The target is a MarR family winged helix-turn-helix transcriptional regulator from Nocardia xishanensis, or possibly one domain of it.

Target sequence: MAERRIGYLLKELDRLIEARFDDDLAAGGLSRRHWQLLHTLSEGPHSADELRDALAPFWKAEGEWEIEIRDLSSAGLIDGDAASVALTAAGRTAHDETFVRIAERRRAMASGVEPGQFATTVRVLAQMIGNLAGGGRAGELSSN

The binding site is mostly helical. Target residues P115, F118, A119, V122, L125, A126 and I129 form a long nonpolar strip, with positively charged R123 alongside. Another patch brings together target I17, F21, R105, R106 and M109.

The starting design is a 63-residue minibinder with two helices: QISLREMILRIAKEMEKIEERARRRVRRRRRRRRRRGSSEEEEEEFQEEIDKALMEMALSLLF

This is the structural model for those sequences.
């Protein structure tokens, strides 16, 4: 009973975070991968290799990388070459407008949530993840 | 492509870094308080600032 309720809440929260993030990006015509590139470049120009290294945890296929770069370049949001990729003025505008939308979403999600409650929730979830991942011995714990 | 599990663990790790710095600041404030007599209200406000910073950092990592 209680496990189904917490598991449902976790899955629902994950779904809503993802869906609302995608909504906020789509309002500016951006995919999640477009956003990752624009946001990384908002800190300054990067070489293509620096971009790949920064985004590797999120991107696996080299083809996705080139497609997304081509999309942004074709839309006039980035320019440069392999040594230095940077936001254009239009790319800066698209980034900043989207960033405001995301910030508004963050505030809405935090409404009515005390900061100490939020921090405690993260620690409890991390502890439970650690308990399940670290407690396994052969034959003693049945994965659920 | 980061799972909710990975996001939670990353957030918790970053929270530990902020808290480690904050513990040193709390110890320094308590030593100054003994010398200068700062109030408990000032320490409560400092803790609230830390909790707020933790939540803001955590929310930034979700999006």
């Amino acid at each position: 009973m209680a496990e189904r309720r917490i598991g449902y809440l976790l899955k629902e929260l994950d779904r809503l975070i993802e869906a609302r993030f995608d909504d906020d990006l789509a309002a500016g015509g951006l995919s999640r991968r477009h956003w990752q590139l624009l946001h990384t470049l908002s800190e300054g120009p990067h070489s293509a290799d620096e971009l790949r290294d920064a985004l590797a945890p999120f991107w696996k296929a080299e083809g996705e990388w080139e497609i997304e770069i081509r999309d942004l370049s074709s839309a006039g949001l980035i320019d440069g070459d392999a040594a230095s990729v940077a936001l254009t003025a239009a790319g800066r505008t698209a980034h900043d407008e989207t960033f405001v939308r995301i910030a508004e979403r963050r505030r809405a999600m935090a409404s009515g949530v005390e900061p100490g409650q939020f921090a405690t929730t993260v620690r409890v979830l991390a502890q439970m993840i650690g308990n399940l991942a670290g407690g396994g011995r052969a034959g003693e714990l049945s994965s659920n | 492509q980061i799972s909710l599990r990975e996001m939670i663990l990353r957030i918790a790790k970053e929270m530990e870094k902020i808290e480690e710095r904050a513990r040193r600041r709390v110890r320094r404030r308590r030593r100054r308080r003994r010398r200068r007599g700062s109030s408990e209200e000032e320490e409560e406000e400092f803790q609230e600032e830390i909790d707020k910073a933790l939540m803001e950092m955590a929310l930034s990592l979700l999006f």

Its first helix lays I8, L9, I11 and M15 along the strip. The second brings M55, A58 and L59 against target F118, and the binder's terminal F63 sits in the other patch. Each variant is made from the best design so far, called the parent, and compared with it. The structures and outcomes here are computed rather than measured, so read every effect on binding as a prediction.

The first variant, L4F with L54F, ranks about level with the parent. The original L4 touches target D14, and L54 touches target A119. Both substitutions add nonpolar bulk, but the variant cannot be placed reliably on the target, so what the rings do is unknown. The starting design stays as parent.

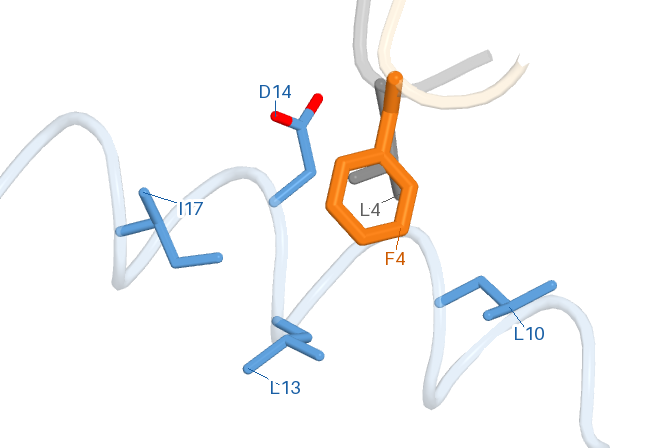
L4F near target L10, L13, D14 and I17, with the old side chain gray, the new one orange and target residues blue. Throughout, dashed lines are the polar contacts of just the one model drawn; only those that persist from model to model count as bonds in the text.

Combining L4F with R23K and E48Y gives a design that ranks higher and becomes the parent. F4 still lies against target D14, and neither side chain at binder position 23 makes a lasting contact. Y48, on the second helix, now rests on target P115, while binder I2 loses touch with target F58. Aromatic rings sit well against proline, making Y48 a plausible source of the gain, though no variant isolates it.

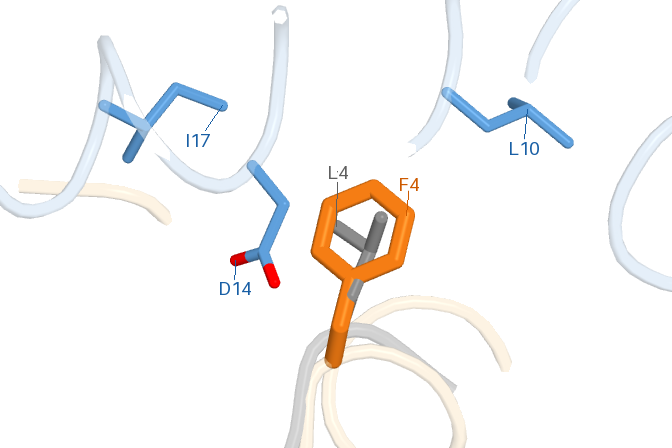
L4F with target L10, D14 and I17.

With F4V, I8M, I11V and L59Y, the design ranks far lower. In the parent, F4 meets target D14, I8 and I11 lie on the nonpolar strip, and L59 contacts target R106, M109 and F118. The variant has no dependable placement. Reshaping so much of the contact surface may spoil the fit, even though it stays largely nonpolar.

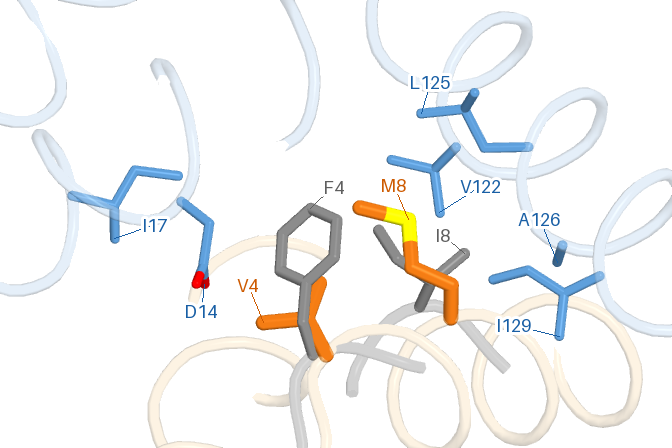
I8M and F4V with target D14, I17, V122, L125, A126 and I129.

E19A on its own ranks lower. This first-helix glutamate forms a salt bridge with target R123, which a short, uncharged alanine cannot do. The variant's contacts are uncertain, but losing that charge pair is the likely cost.

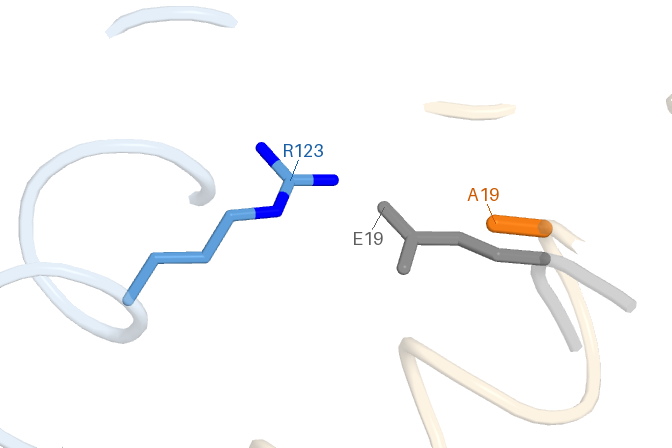
E19A beside target R123.

Pairing D51R with F63Y leaves the ranking essentially unchanged. R51 keeps the aspartate's contact with target P115 but not G116. Y63 stays in the phenylalanine's patch and adds hydrogen bonds to target D24 and the backbone of target R20 and F21, while giving up target I17 and R106. Elsewhere, F4 gains target L13, and binder I8, K52 and M55 shed contacts. Gains and losses may simply cancel, and neither substitution is kept.

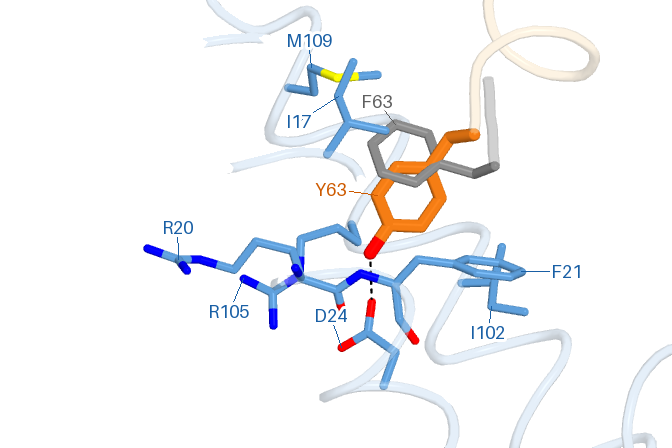
F63Y among target I17, R20, F21, D24, I102, R105 and M109.

A variant carrying F4L, L9A, D51N and S60E ranks lower. Besides undoing L4F, it trims L9, which covers target A126 and I129, neutralizes D51 beside target P115, and adds charge at S60, whose backbone hydrogen bonds to target R106. Lost nonpolar coverage is one possible cause, but the modeled complex is too uncertain to say.

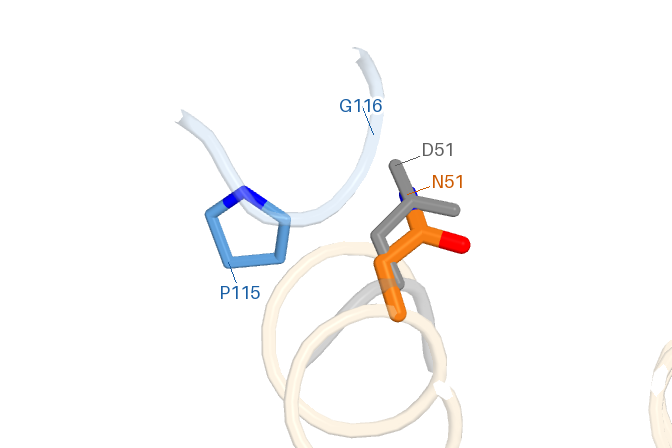
D51N next to target P115 and G116.

The single substitution I8K ranks far lower. The isoleucine nestles among target L125, A126 and I129, none of which can offset a charge. Although the lysine's position is unresolved, pulling its charged tip out of water onto this surface would probably be costly.

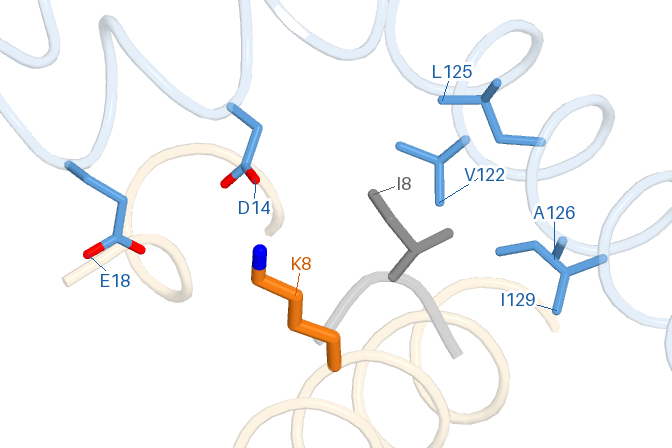
I8K, overlaid on the parent's pose, with target D14, E18, V122, L125, A126 and I129.

Together, I8L, Y48T and D51S rank lower than the parent. Leucine keeps position 8 nonpolar but branches differently, while the other substitutions shrink side chains that touch target P115. With no trustworthy arrangement to inspect, either a poorer fit on the strip or less coverage of the proline could be responsible.

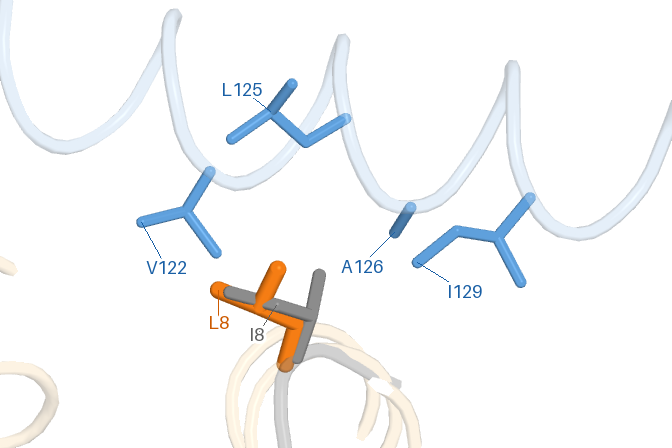
I8L with target V122, L125, A126 and I129.

Next come L9A, D51E, L59I and S60R, and the result ranks far lower. All four original residues contact the target, but their replacements cannot be located with confidence. Alanine offers the strip less surface, isoleucine changes the shape facing target F118, and R60 could put positive charge near target R106. Any of these might contribute.

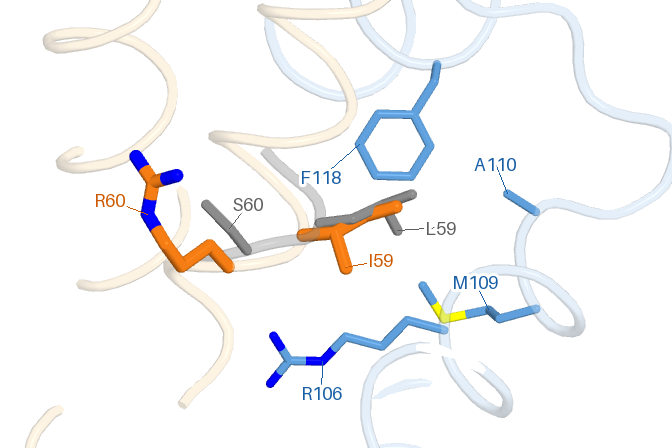
L59I and S60R with target R106, M109, A110 and F118.

F4Q with E19N ranks lower. Neutral amides replace the ring beside target D14 and the charge paired with target R123. No clear binding geometry emerges, but the result agrees with E19A in suggesting that the negative charge is useful.

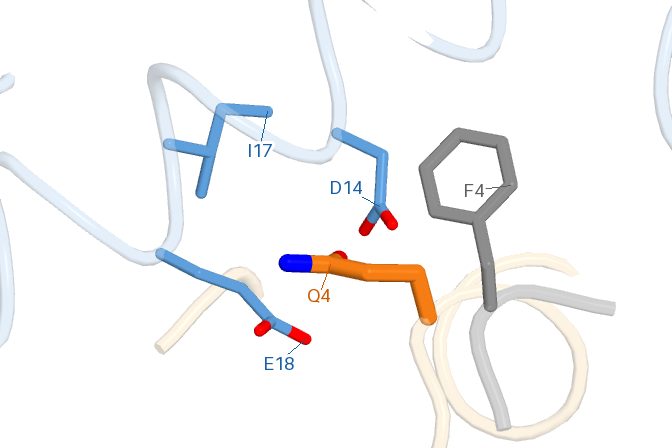
F4Q near target D14, I17 and E18.

The combination of L9V, M55Q and S60F ranks lower. Valine shortens the side chain at target A126 and I129, glutamine puts a polar group where methionine meets target A110, P115 and F118, and phenylalanine adds bulk near target R106. The new contacts are uncertain, and these effects cannot be separated.

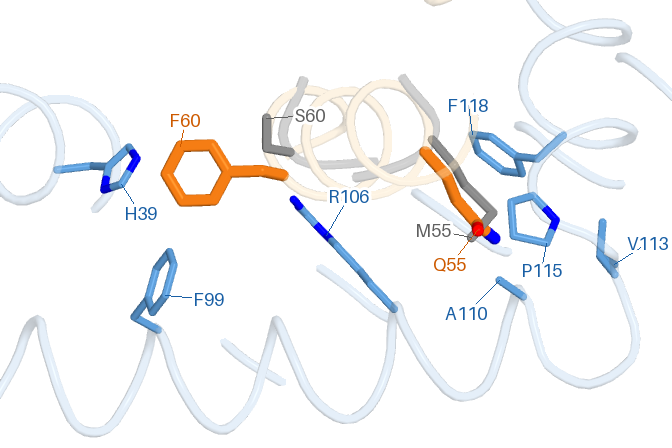
M55Q and S60F with target H39, F99, R106, A110, V113, P115 and F118.

When K52E and L62F are made on the second helix, the variant ranks lower. In the parent, K52 touches target P115, and L62 lies against target I17 and M109. The reversed charge or the larger ring may fit poorly, but there is no reliable structure to decide between them.

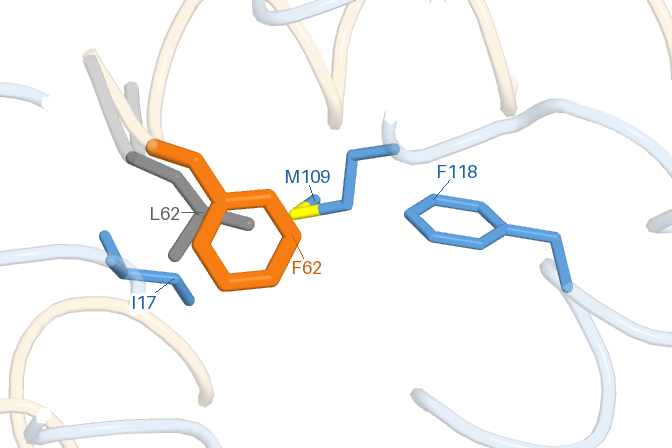
L62F with target I17, M109 and F118.

E19W plus F63N ranks far lower. Tryptophan cannot keep the salt bridge to target R123, and a small polar asparagine replaces the ring seated among target I17, F21, I102, R105, R106 and M109. The variant's placement is unclear, though disturbing both anchors plausibly explains the large drop.

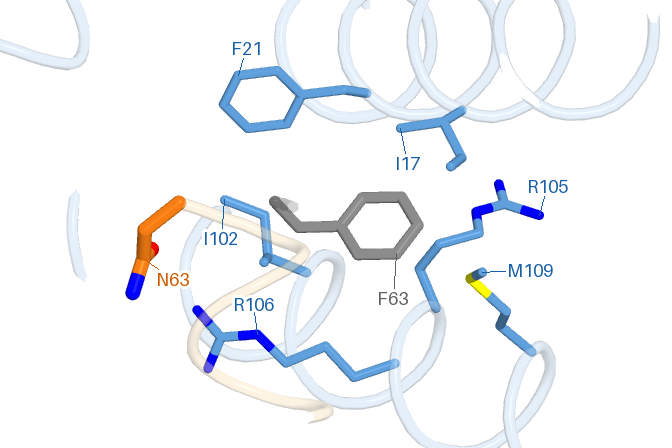
F63N, overlaid on the parent's pose, with target I17, F21, I102, R105, R106 and M109.

A design with F4H and K52E ranks far lower. It brings a smaller, more polar ring to the position facing target D14 and repeats the charge reversal beside target P115. The parent's contacts do not explain a drop this large, and the variant's are unresolved.

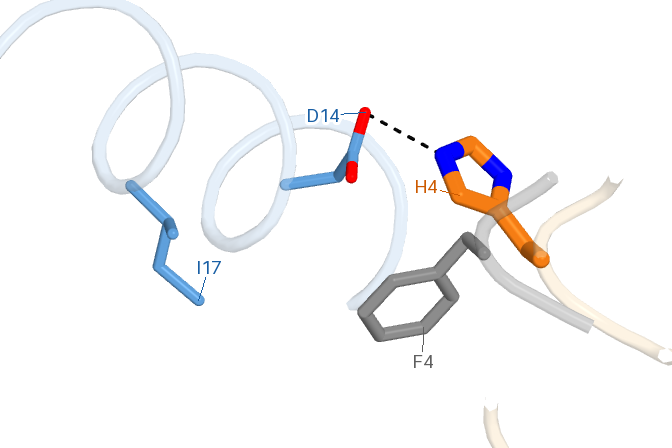
F4H beside target D14 and I17.

R10Y alone ranks far higher and becomes the parent. The first-helix arginine has no consistent partner, whereas tyrosine settles against target P57 and F58. Binder I2 also regains target F58, adding a hydrogen bond between their backbones, and binder E6 forms a salt bridge with target K60. Contacts lapse between I8 and target A126, S60 and target R106, and L62 and target M109. The predicted gain in binding probably comes from giving a proline and a phenylalanine an aromatic partner, securing a lightly used part of the site.

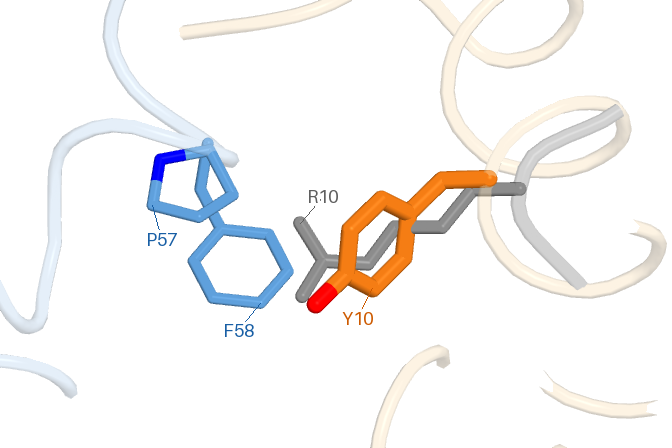
R10Y with target P57 and F58.

Adding E16D and M55R produces a variant that ranks higher, and both are carried forward. Unlike the longer glutamate, D16 forms a salt bridge with target R123. R55 keeps methionine's contacts with target P115 and F118, loses target A110, and hydrogen bonds to the backbone of target V113. Binder I8 also recovers target A126. Arginine seems to suit its spot by combining a nonpolar stem with a hydrogen-bonding tip, but either substitution could drive the gain.

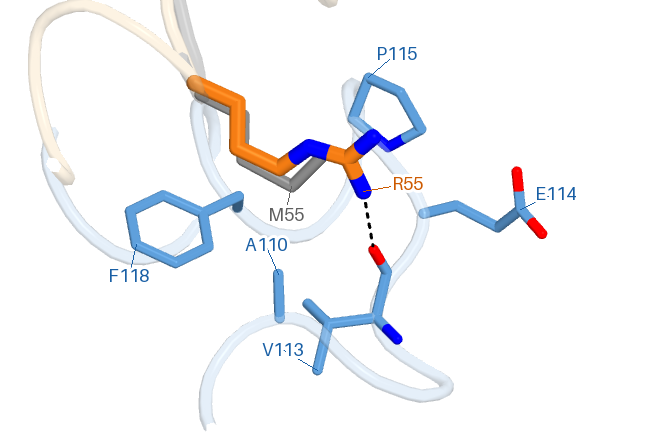
M55R with target A110, V113, E114, P115 and F118.

By itself, A58G ranks far lower. The alanine's methyl group touches target F118. Glycine removes that group and tends to loosen helices, which may matter in this parent, although the variant's structure is too uncertain to confirm either effect.

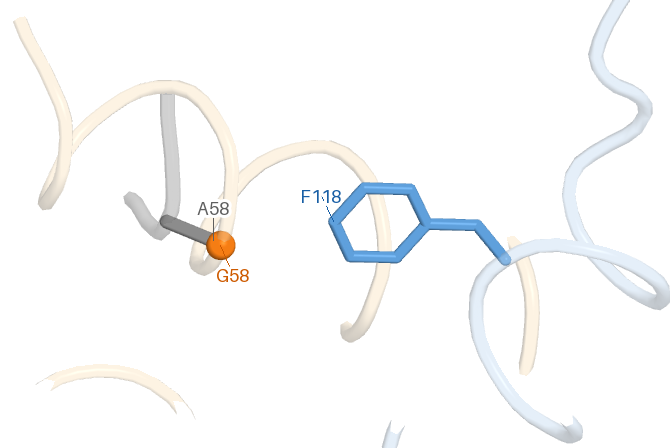
A58G beside target F118.

R5A, K52A, A58G and L61I together rank higher, and all four are kept. A5 and G58 now only graze target I129 and F118, respectively, while A52 still meets target P115 and I61 still meets target F58. Binder R55 picks up target A110, but target F58 loses its contact with binder M7 and its backbone hydrogen bond with binder I2. These contacts do not explain the improvement. Whatever A58G costs alone evidently depends on the surrounding sequence.

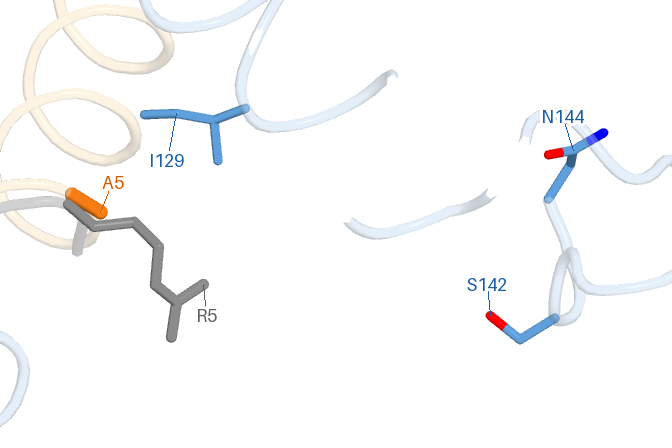
R5A with target I129, S142 and N144.

This variant is the best overall. It ranks far higher than the start, has a confidently predicted interface, and carries L4F, R5A, R10Y, E16D, R23K, E48Y, K52A, M55R, A58G and L61I.

Final sequence: QISFAEMILYIAKEMDKIEERAKRRVRRRRRRRRRRGSSEEEEEEFQYEIDAALREMGLSILF

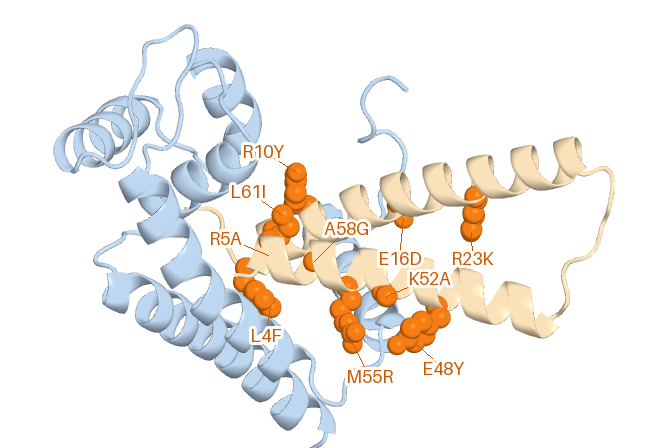
The final complex, with the target pale blue, the binder pale orange and side chains that differ from the start as orange spheres.

For this target, the predictions favor a nonpolar core with well-placed rings around it. Binder I8, L9, I11 and M15 cover the strip, while L59, L62 and F63 cover the area around target I17 and M109. The clearest single gain is tyrosine at binder position 10, facing target P57 and F58. Binder F4 by target D14 and Y48 on target P115 also belong to the favored design, though their separate contributions are unknown.

Among polar contacts, the predictions favor acidic side chains facing target R123, at binder position 19 and possibly 16, and they accommodate an arginine at 55 that reaches the target backbone. They disfavor lysine at binder position 8, removing the charge at 19, and the tested combinations that shrink L9 or F63, reshape L59 or make position 52 acidic. Glycine at 58 fares badly alone and well in company, so it is best judged together with the rest of the sequence.